Engineer: The target is a SET domain-containing protein-lysine N-methyltransferase.

Target sequence: MSSMILGRSKVGKAVFAGRDFVKGEMIIEFTGPLLKKKDLPKRLKPEDDRYVQISKDEFMGASDDFDDYINHSCDPNSGLKEIKGKLILFTIKDIKKGEEITWDYSTTMAEDDWVMACKCGGPNCRKKIGDFKDLPKDLQQKYIQLGIVPQFALDEA

Starting minibinder: NDFEIKSDADIDAAIDEAIRLVAEANGGPIESKFSREEVREVAKQFLGKDSYFRLMRFLRRMLRQ

A model of the two together, with the target as the first chain:
């Protein structure tokens, strides 16, 4: 029984809820090879854009599982918690079957003020995706209270 | 192994490569909400920086919106 469905949109792949989720539910563990910045590939492959920052100097590479395809939203329904050295995606609100599963990439970003533009389309779209420390303070506090900001990003705030 | 982005030509080459990689990962071209000009504006923040991997990751994630 699949709790997630890999779908396709006009802009690529996305992950959708295969059933209803209640707030606080585990969705999936993020996995993949751990790579230091010095070990990042010189020539990128199609799958290499799915890297997730896990510390100032490290990235988690592609797992070839659902976690690789979960997209950003400035109004997310999920967030990553660091539990015993693992990154696990949990819901932060109820999610209905068929709804896209999303998380706010800024919660794990400490990229020294680099930003990418955002057109996620959410009601509170920030128009930019940048470091956690640069989010509005009330949003930072909300994410901290939800427990979805790893320690390395907190250390930079 | 110098990945410094030194010029506008390097920026344009990175954009071309990002478009190619995103299309390849998708199995065909995508219809991004971002125009090439909008992508270039973001990419310019990387001019003169030793940050090619970060630039490419940002560009590709933008293009997939």
């Amino acid at each position: 029984m699949s709790s997630m469905i890999l779908g396709r949109s006009k802009v690529g792949k996305a992950v959708f809820a295969g059933r209803d989720f209640v707030k606080g539910e585990m969705i999936i563990e993020f996995t993949g090879p751990l790579l230091k910045k010095k070990d990042l590939p010189k020539r990128l492959k199609p799958e290499d854009d799915r890297y997730v920052q896990i510390s100032k100097d490290e990235f988690m590479g592609a797992s070839d599982d659902f976690d690789d395809y979960i997209n950003h939203s400035c109004d997310p329904n999920s967030g990553l918690k660091e539990i015993k050295g693992k990154l696990i995606l949990f819901t932060i609100k109820d999610i209905k079957k068929g709804e896209e599963i999303t998380w706010d990439y800024s919660t794990t970003m400490a990229e020294d003020d680099w930003v990418m533009a955002c057109k996620c389309g959410g009601p509170n779209c920030r128009k930019k995706i940048g470091d956690f420390k640069d989010l509005p303070k009330d949003l930072q506090q909300k994410y901290i209270q939800l427990g979805i900001v790893p320690q390395f990003a907190l250390d930079e705030a | 192994n110098d990945f410094e982005i030194k010029s506008d030509a390097d920026i344009d080459a990175a954009i071309d490569e990002a478009i190619r990689l995103v299309a390849e990962a998708n199995g065909g071209p995508i219809e991004s909400k971002f125009s090439r000009e909008e992508v270039r504006e973001v990419a310019k923040q990387f001019l003169g920086k030793d940050s090619y991997f970060r630039l490419m990751r940002f560009l590709r994630r933008m293009l997939r919106q």

Analyst: All structures and binding effects here are computed predictions, not experimental measurements.

Engineer: What does S32L/R54F/R64I do to the binder?

Analyst: Predicted affinity falls sharply, and the candidate has no reliable placement. In the parent sequence, loop residue S32 grazes target V11. On helix 3, R54 touches target W114 and pairs with E111, despite the like charge of K37 nearby, while R64 pairs with target D49. Removing these salt bridges may contribute, but the mutations cannot be separated.

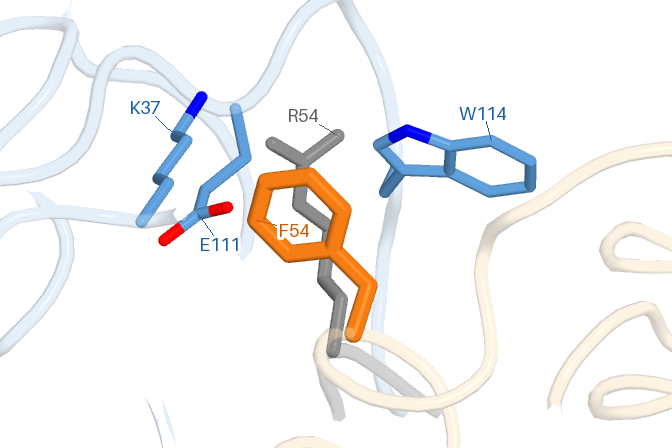
R54F overlaid on the parent pose, with the old side chain gray, the new one orange, and target K37, E111 and W114 blue. Here and below, any dashes link polar atoms that lie close in one sampled model; only those that persist from model to model count as bonds in the text.

Engineer: How about E24F/R61W/Q65F?

Analyst: This is a much poorer predicted binder, with an uncertain pose. In the parent, E24 on helix 1 touches target P46. R61 on helix 3 hydrogen-bonds to the target backbone at D49 and Y51, and terminal Q65 does so at A117 and K119. Bulky aromatics probably cannot reproduce that bonding.

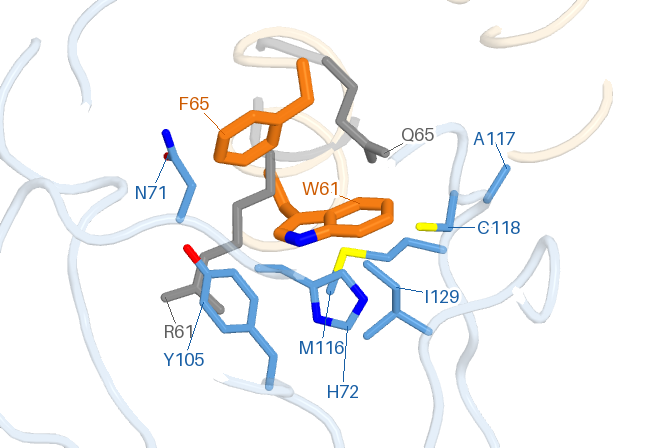
R61W/Q65F overlaid on the parent pose near target Y105, M116, A117 and C118.

Engineer: And N26D/S32I/M62V?

Analyst: It is predicted to be very harmful, leaving no dependable complex to inspect. N26, on helix 1, originally hydrogen-bonds to target R8, and M62, on helix 3, lies against target M116 and A117. Aspartate might seem suited to an arginine, so the cause is unclear.

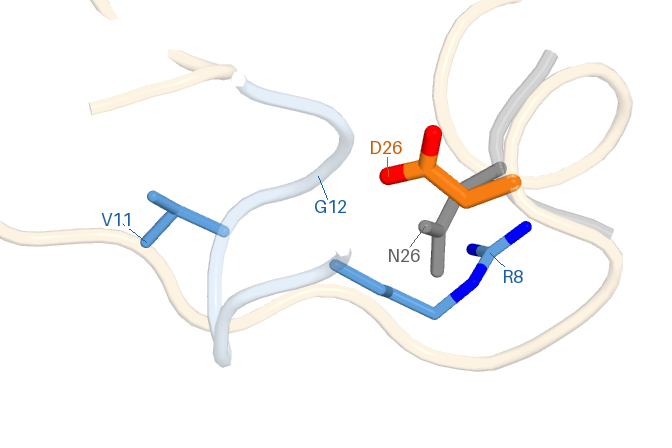
N26D overlaid on the parent pose beside target R8, V11 and G12.

Engineer: What happens with F46Q/M56Q?

Analyst: Predicted affinity rises, and this becomes the parent sequence. On helix 2, Q46 keeps the contact with target W114 and takes over binder Q45's hydrogen bond to the target V115 backbone. On helix 3, Q56 still touches target L44. Binder K49 and R57 gain bonds to the target backbone at D113 and Y51, so the benefit may be partly indirect.

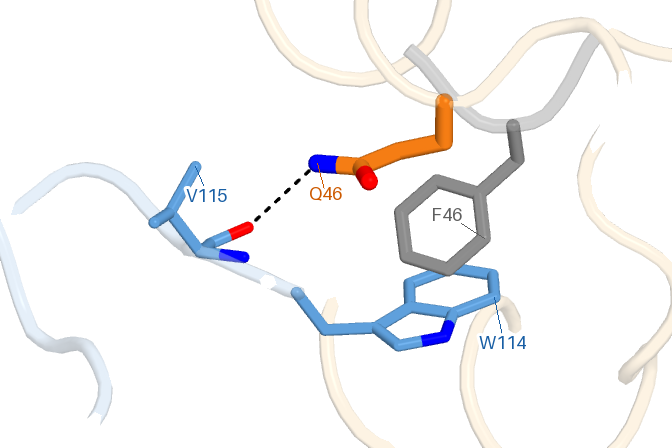
F46Q beside target W114 and V115.

Engineer: What about V42Q/R64I?

Analyst: The candidate is a poorer predicted binder. On helix 2, V42 only brushes the target, whereas Q42 hydrogen-bonds to its backbone at V115 and A117. However, I64 gives up the salt bridge to target D49 for little contact, and binder E31 loses its backbone bond to target K10. Those losses may outweigh the gain.

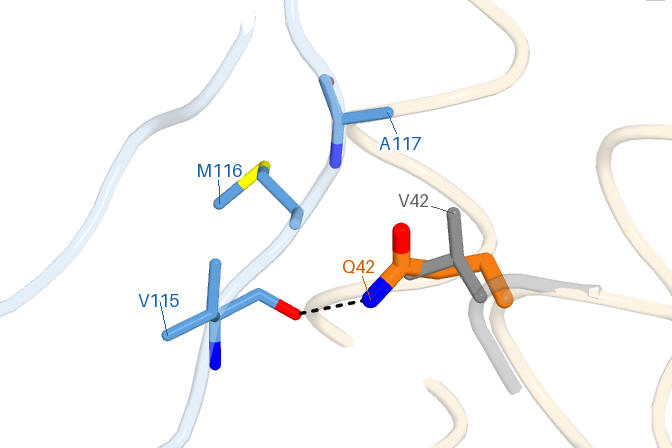
V42Q beside target V115, M116 and A117.

Engineer: How does Q46F/R64I fare?

Analyst: Predicted affinity drops steeply, and the binder's position is unresolved. The mutations remove the side chains that bond to the target V115 backbone and pair with D49. Losing both together may be too costly for this parent, which stays in place.

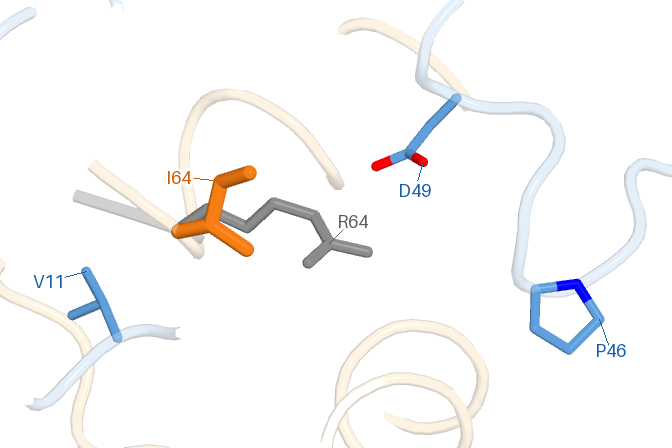
R64I overlaid on the parent pose near target V11, P46 and D49.

Engineer: What comes of F3E/V42Q/Q46F?

Analyst: The combination is predicted to be helpful and is carried forward. Near the N-terminus, F3 scarcely reaches the target, but E3 forms a salt bridge with its R43. Q42 bonds to the target A117 backbone. F46 rests against target W114, and binder Q45 regains the V115 backbone bond. Helix 2's glutamines plausibly suit this exposed backbone, though no mutation earns the credit alone.

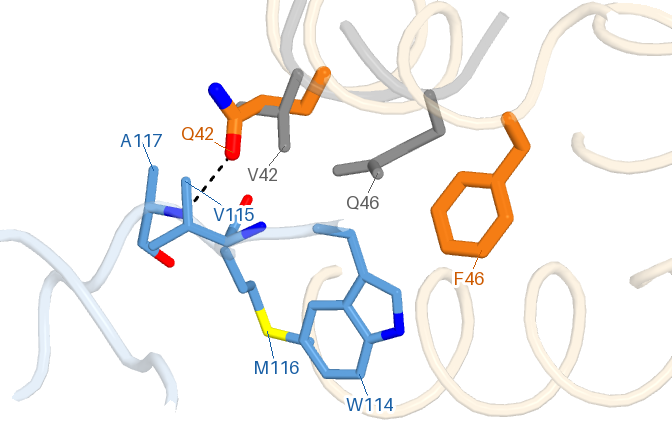
V42Q/Q46F along target W114, V115, M116 and A117.

Engineer: And A25K/E31S/Q42K?

Analyst: That gives a far poorer predicted binder, without a trustworthy pose. In the parent, A25 on helix 1 fits against target P46, loop residue E31 meets target K10, and Q42 bonds to target A117. Lysine could crowd the proline, and its side chain cannot accept hydrogen bonds as glutamine's can.

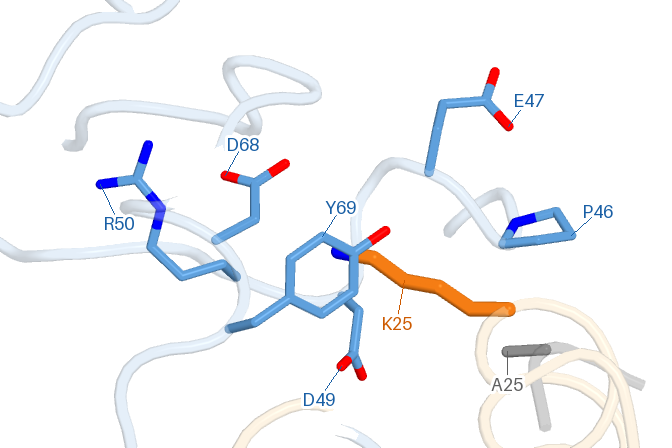
A25K near target P46, E47, D49 and R50.

Engineer: What is the effect of N1W/I30W/R60N?

Analyst: Predicted affinity falls a long way. Terminal W1 gains contact with target K37 and L40, but in the loop, W30 loses isoleucine's contact with target V11. On helix 3, R60 bonds to the target backbone at K45 and P46 and pairs with D49, whereas the shorter, neutral N60 merely touches D49. Binder E24, A25 and E31 also lose interactions, suggesting that this side loosens.

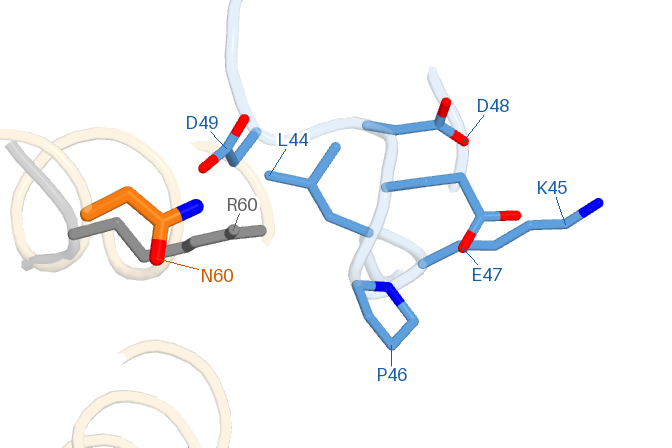
R60N beside target K45, P46 and D49.

Engineer: How about V22A/R57L/M62L?

Analyst: This is a better predicted binder and the new parent sequence. Position 22, on helix 1, makes no lasting target contact either way. On helix 3, L57 keeps touching target Y51 but surrenders arginine's backbone bond there, its F59 contact and its E111 salt bridge. L62 retains contact with target M116. Leucine may suit these nonpolar neighbors, but the contacts do not clearly explain the gain.

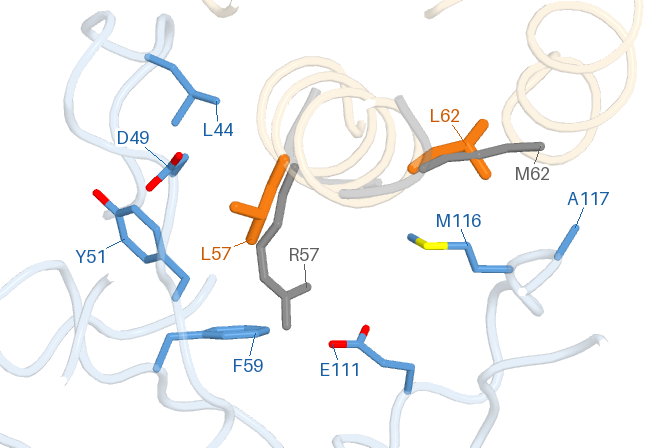
R57L/M62L near target L44, Y51, F59, E111 and M116.

Engineer: What does E24M/R64I do?

Analyst: Predicted affinity rises, so both mutations are kept. M24 preserves the contact with target P46, offering the proline a nonpolar partner. I64 trades bonds to target K13, D49 and N71 for contact with V11, and binder K49 gains a salt bridge to target D113. R64I also appears in earlier, poorer candidates, so its effect may depend on the surrounding sequence, or M24 may supply the benefit.

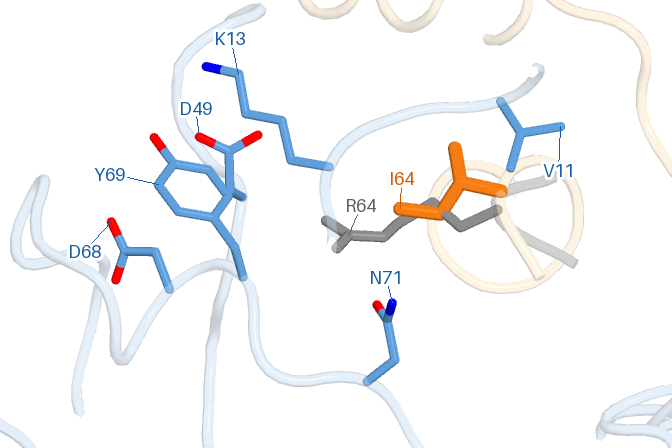
R64I near target V11, K13, D49 and N71.

Engineer: And Q45L/F46G?

Analyst: The pair is predicted to be severely harmful, with no convincing placement. Both parent residues lie against target W114, and Q45 bonds to the V115 backbone. Leucine cannot make that bond, while glycine removes the ring and may destabilize helix 2.

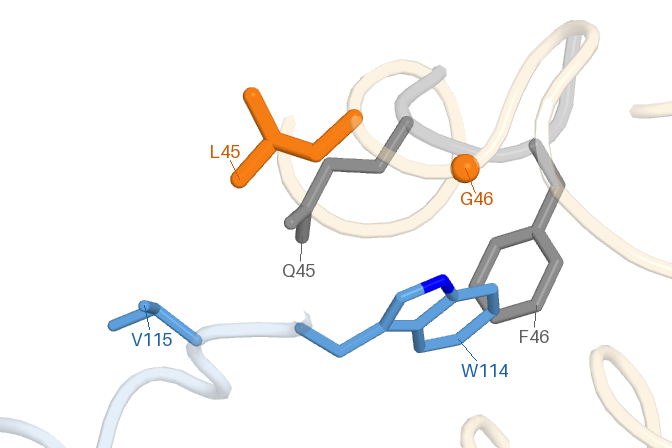
Q45L/F46G beside target W114 and V115.

Engineer: What about N1Q/F34Y?

Analyst: Predicted affinity plunges, and the pose becomes uncertain. Binder N1 has no persistent target contact, while loop residue F34 nestles against target A117, C118 and K119. That spot may not accommodate an added hydroxyl, although the mutation is not isolated.

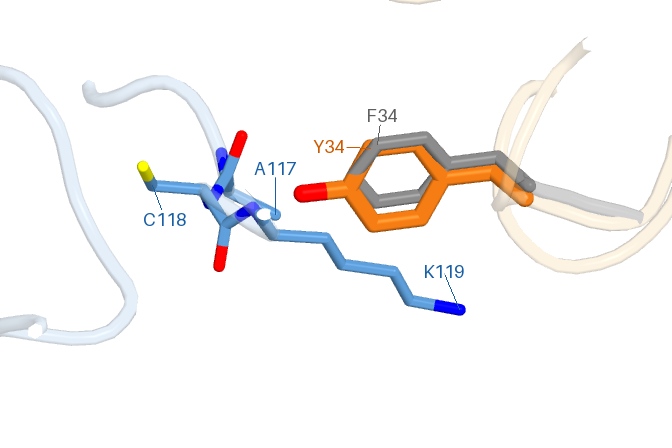
F34Y overlaid on the parent pose beside target A117, C118 and K119.

Engineer: How does I30T/E31F come out?

Analyst: It is a much poorer predicted binder that finds no settled position. Parent I30 touches target V11, and E31 holds target K10 through a backbone bond and a salt bridge. Threonine offers less nonpolar surface and phenylalanine no charge, which probably weakens this loop's hold.

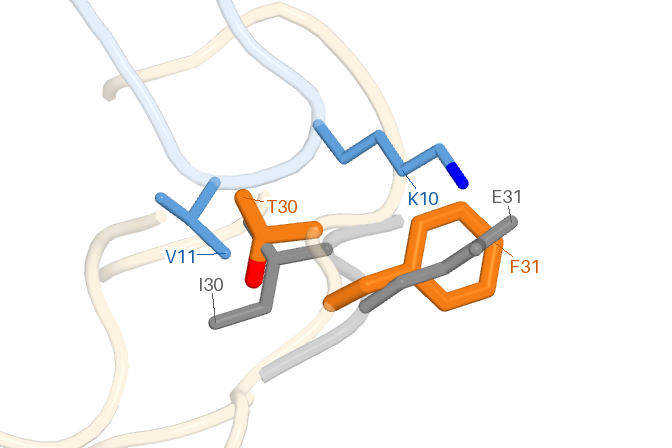
I30T/E31F overlaid on the parent pose beside target K10 and V11.

Engineer: What happens with Q42F/F53R?

Analyst: Predicted affinity falls heavily, leaving no credible pose. Phenylalanine cannot make Q42's side-chain hydrogen bond. On helix 3, F53 lies against target L40 through L44 and Y51, so arginine would put positive charge among nonpolar groups and beside target K42 and R43. Either change could be responsible.

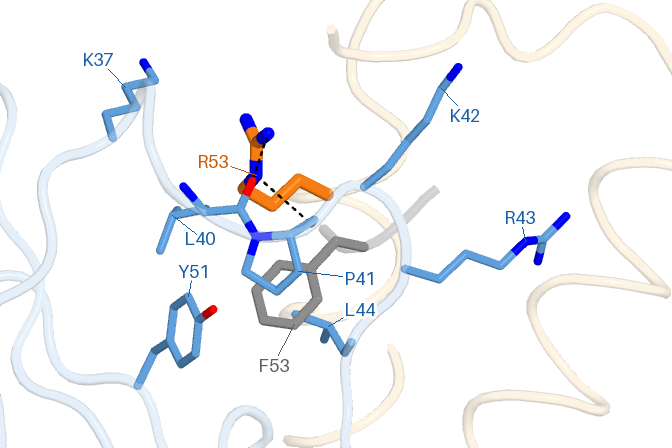
F53R near target L40, P41, K42, R43, L44 and Y51.

Engineer: And K49Y/R60M?

Analyst: These are predicted to be harmful. In the loop before helix 3, Y49 replaces the salt bridge to target D113 with hydrogen bonds and adds contact with W114. M60 still touches target L44 but loses the K45 and P46 backbone bonds and the D49 salt bridge. As with asparagine, arginine's polar interactions seem hard to replace.

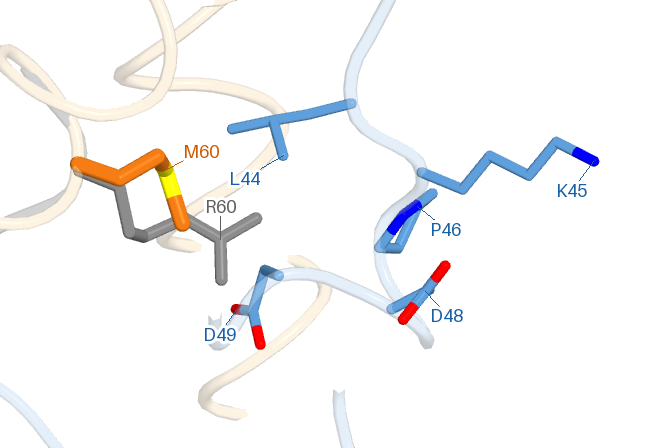
R60M beside target L44, K45, P46 and D49.

Engineer: Which design is best overall?

Analyst: The E24M/R64I candidate is a far better predicted binder than the start, with a confidently modelled interface. It carries F3E/V22A/E24M/V42Q/M56Q/R57L/M62L/R64I.

Final sequence: NDEEIKSDADIDAAIDEAIRLAAMANGGPIESKFSREEVREQAKQFLGKDSYFRLQLFLRRLLIQ

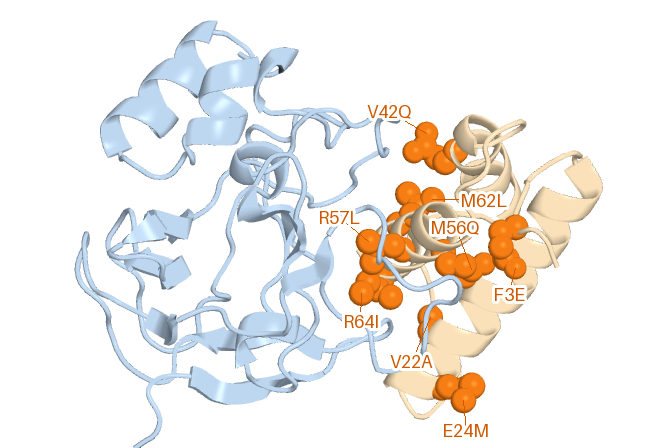
The final complex, with the target pale blue, the binder pale orange, and side chains that differ from the start as orange spheres.

Engineer: What does this target want from a binder?

Analyst: The predictions favor nonpolar contacts bordered by hydrogen bonds to the target's backbone. On one side, binder F53 and L57 cover target L44 and Y51, while L21 and M24 meet P46. On the other, binder F46, F58 and L62 cover target W114 and M116, and F34 sits against A117 through K119. Binder I30 and I64 meet target V11.

The favored polar residues are glutamines at binder positions 42, 45 and 65 for the target backbone from V115 to K119, arginines at 60 and 61 around target D49, asparagine at 26 for target R8, and glutamates at 31 and 38 for target K10 and K119.

The predictions argue against replacing R60, putting aromatics at hydrogen-bonding positions, enlarging I30 or F34, or introducing glycine at 46 or charge at 53. Not every salt bridge needs keeping, since improved candidates drop those at 57 and 64. Because every candidate combines mutations, each single-position preference remains an inference.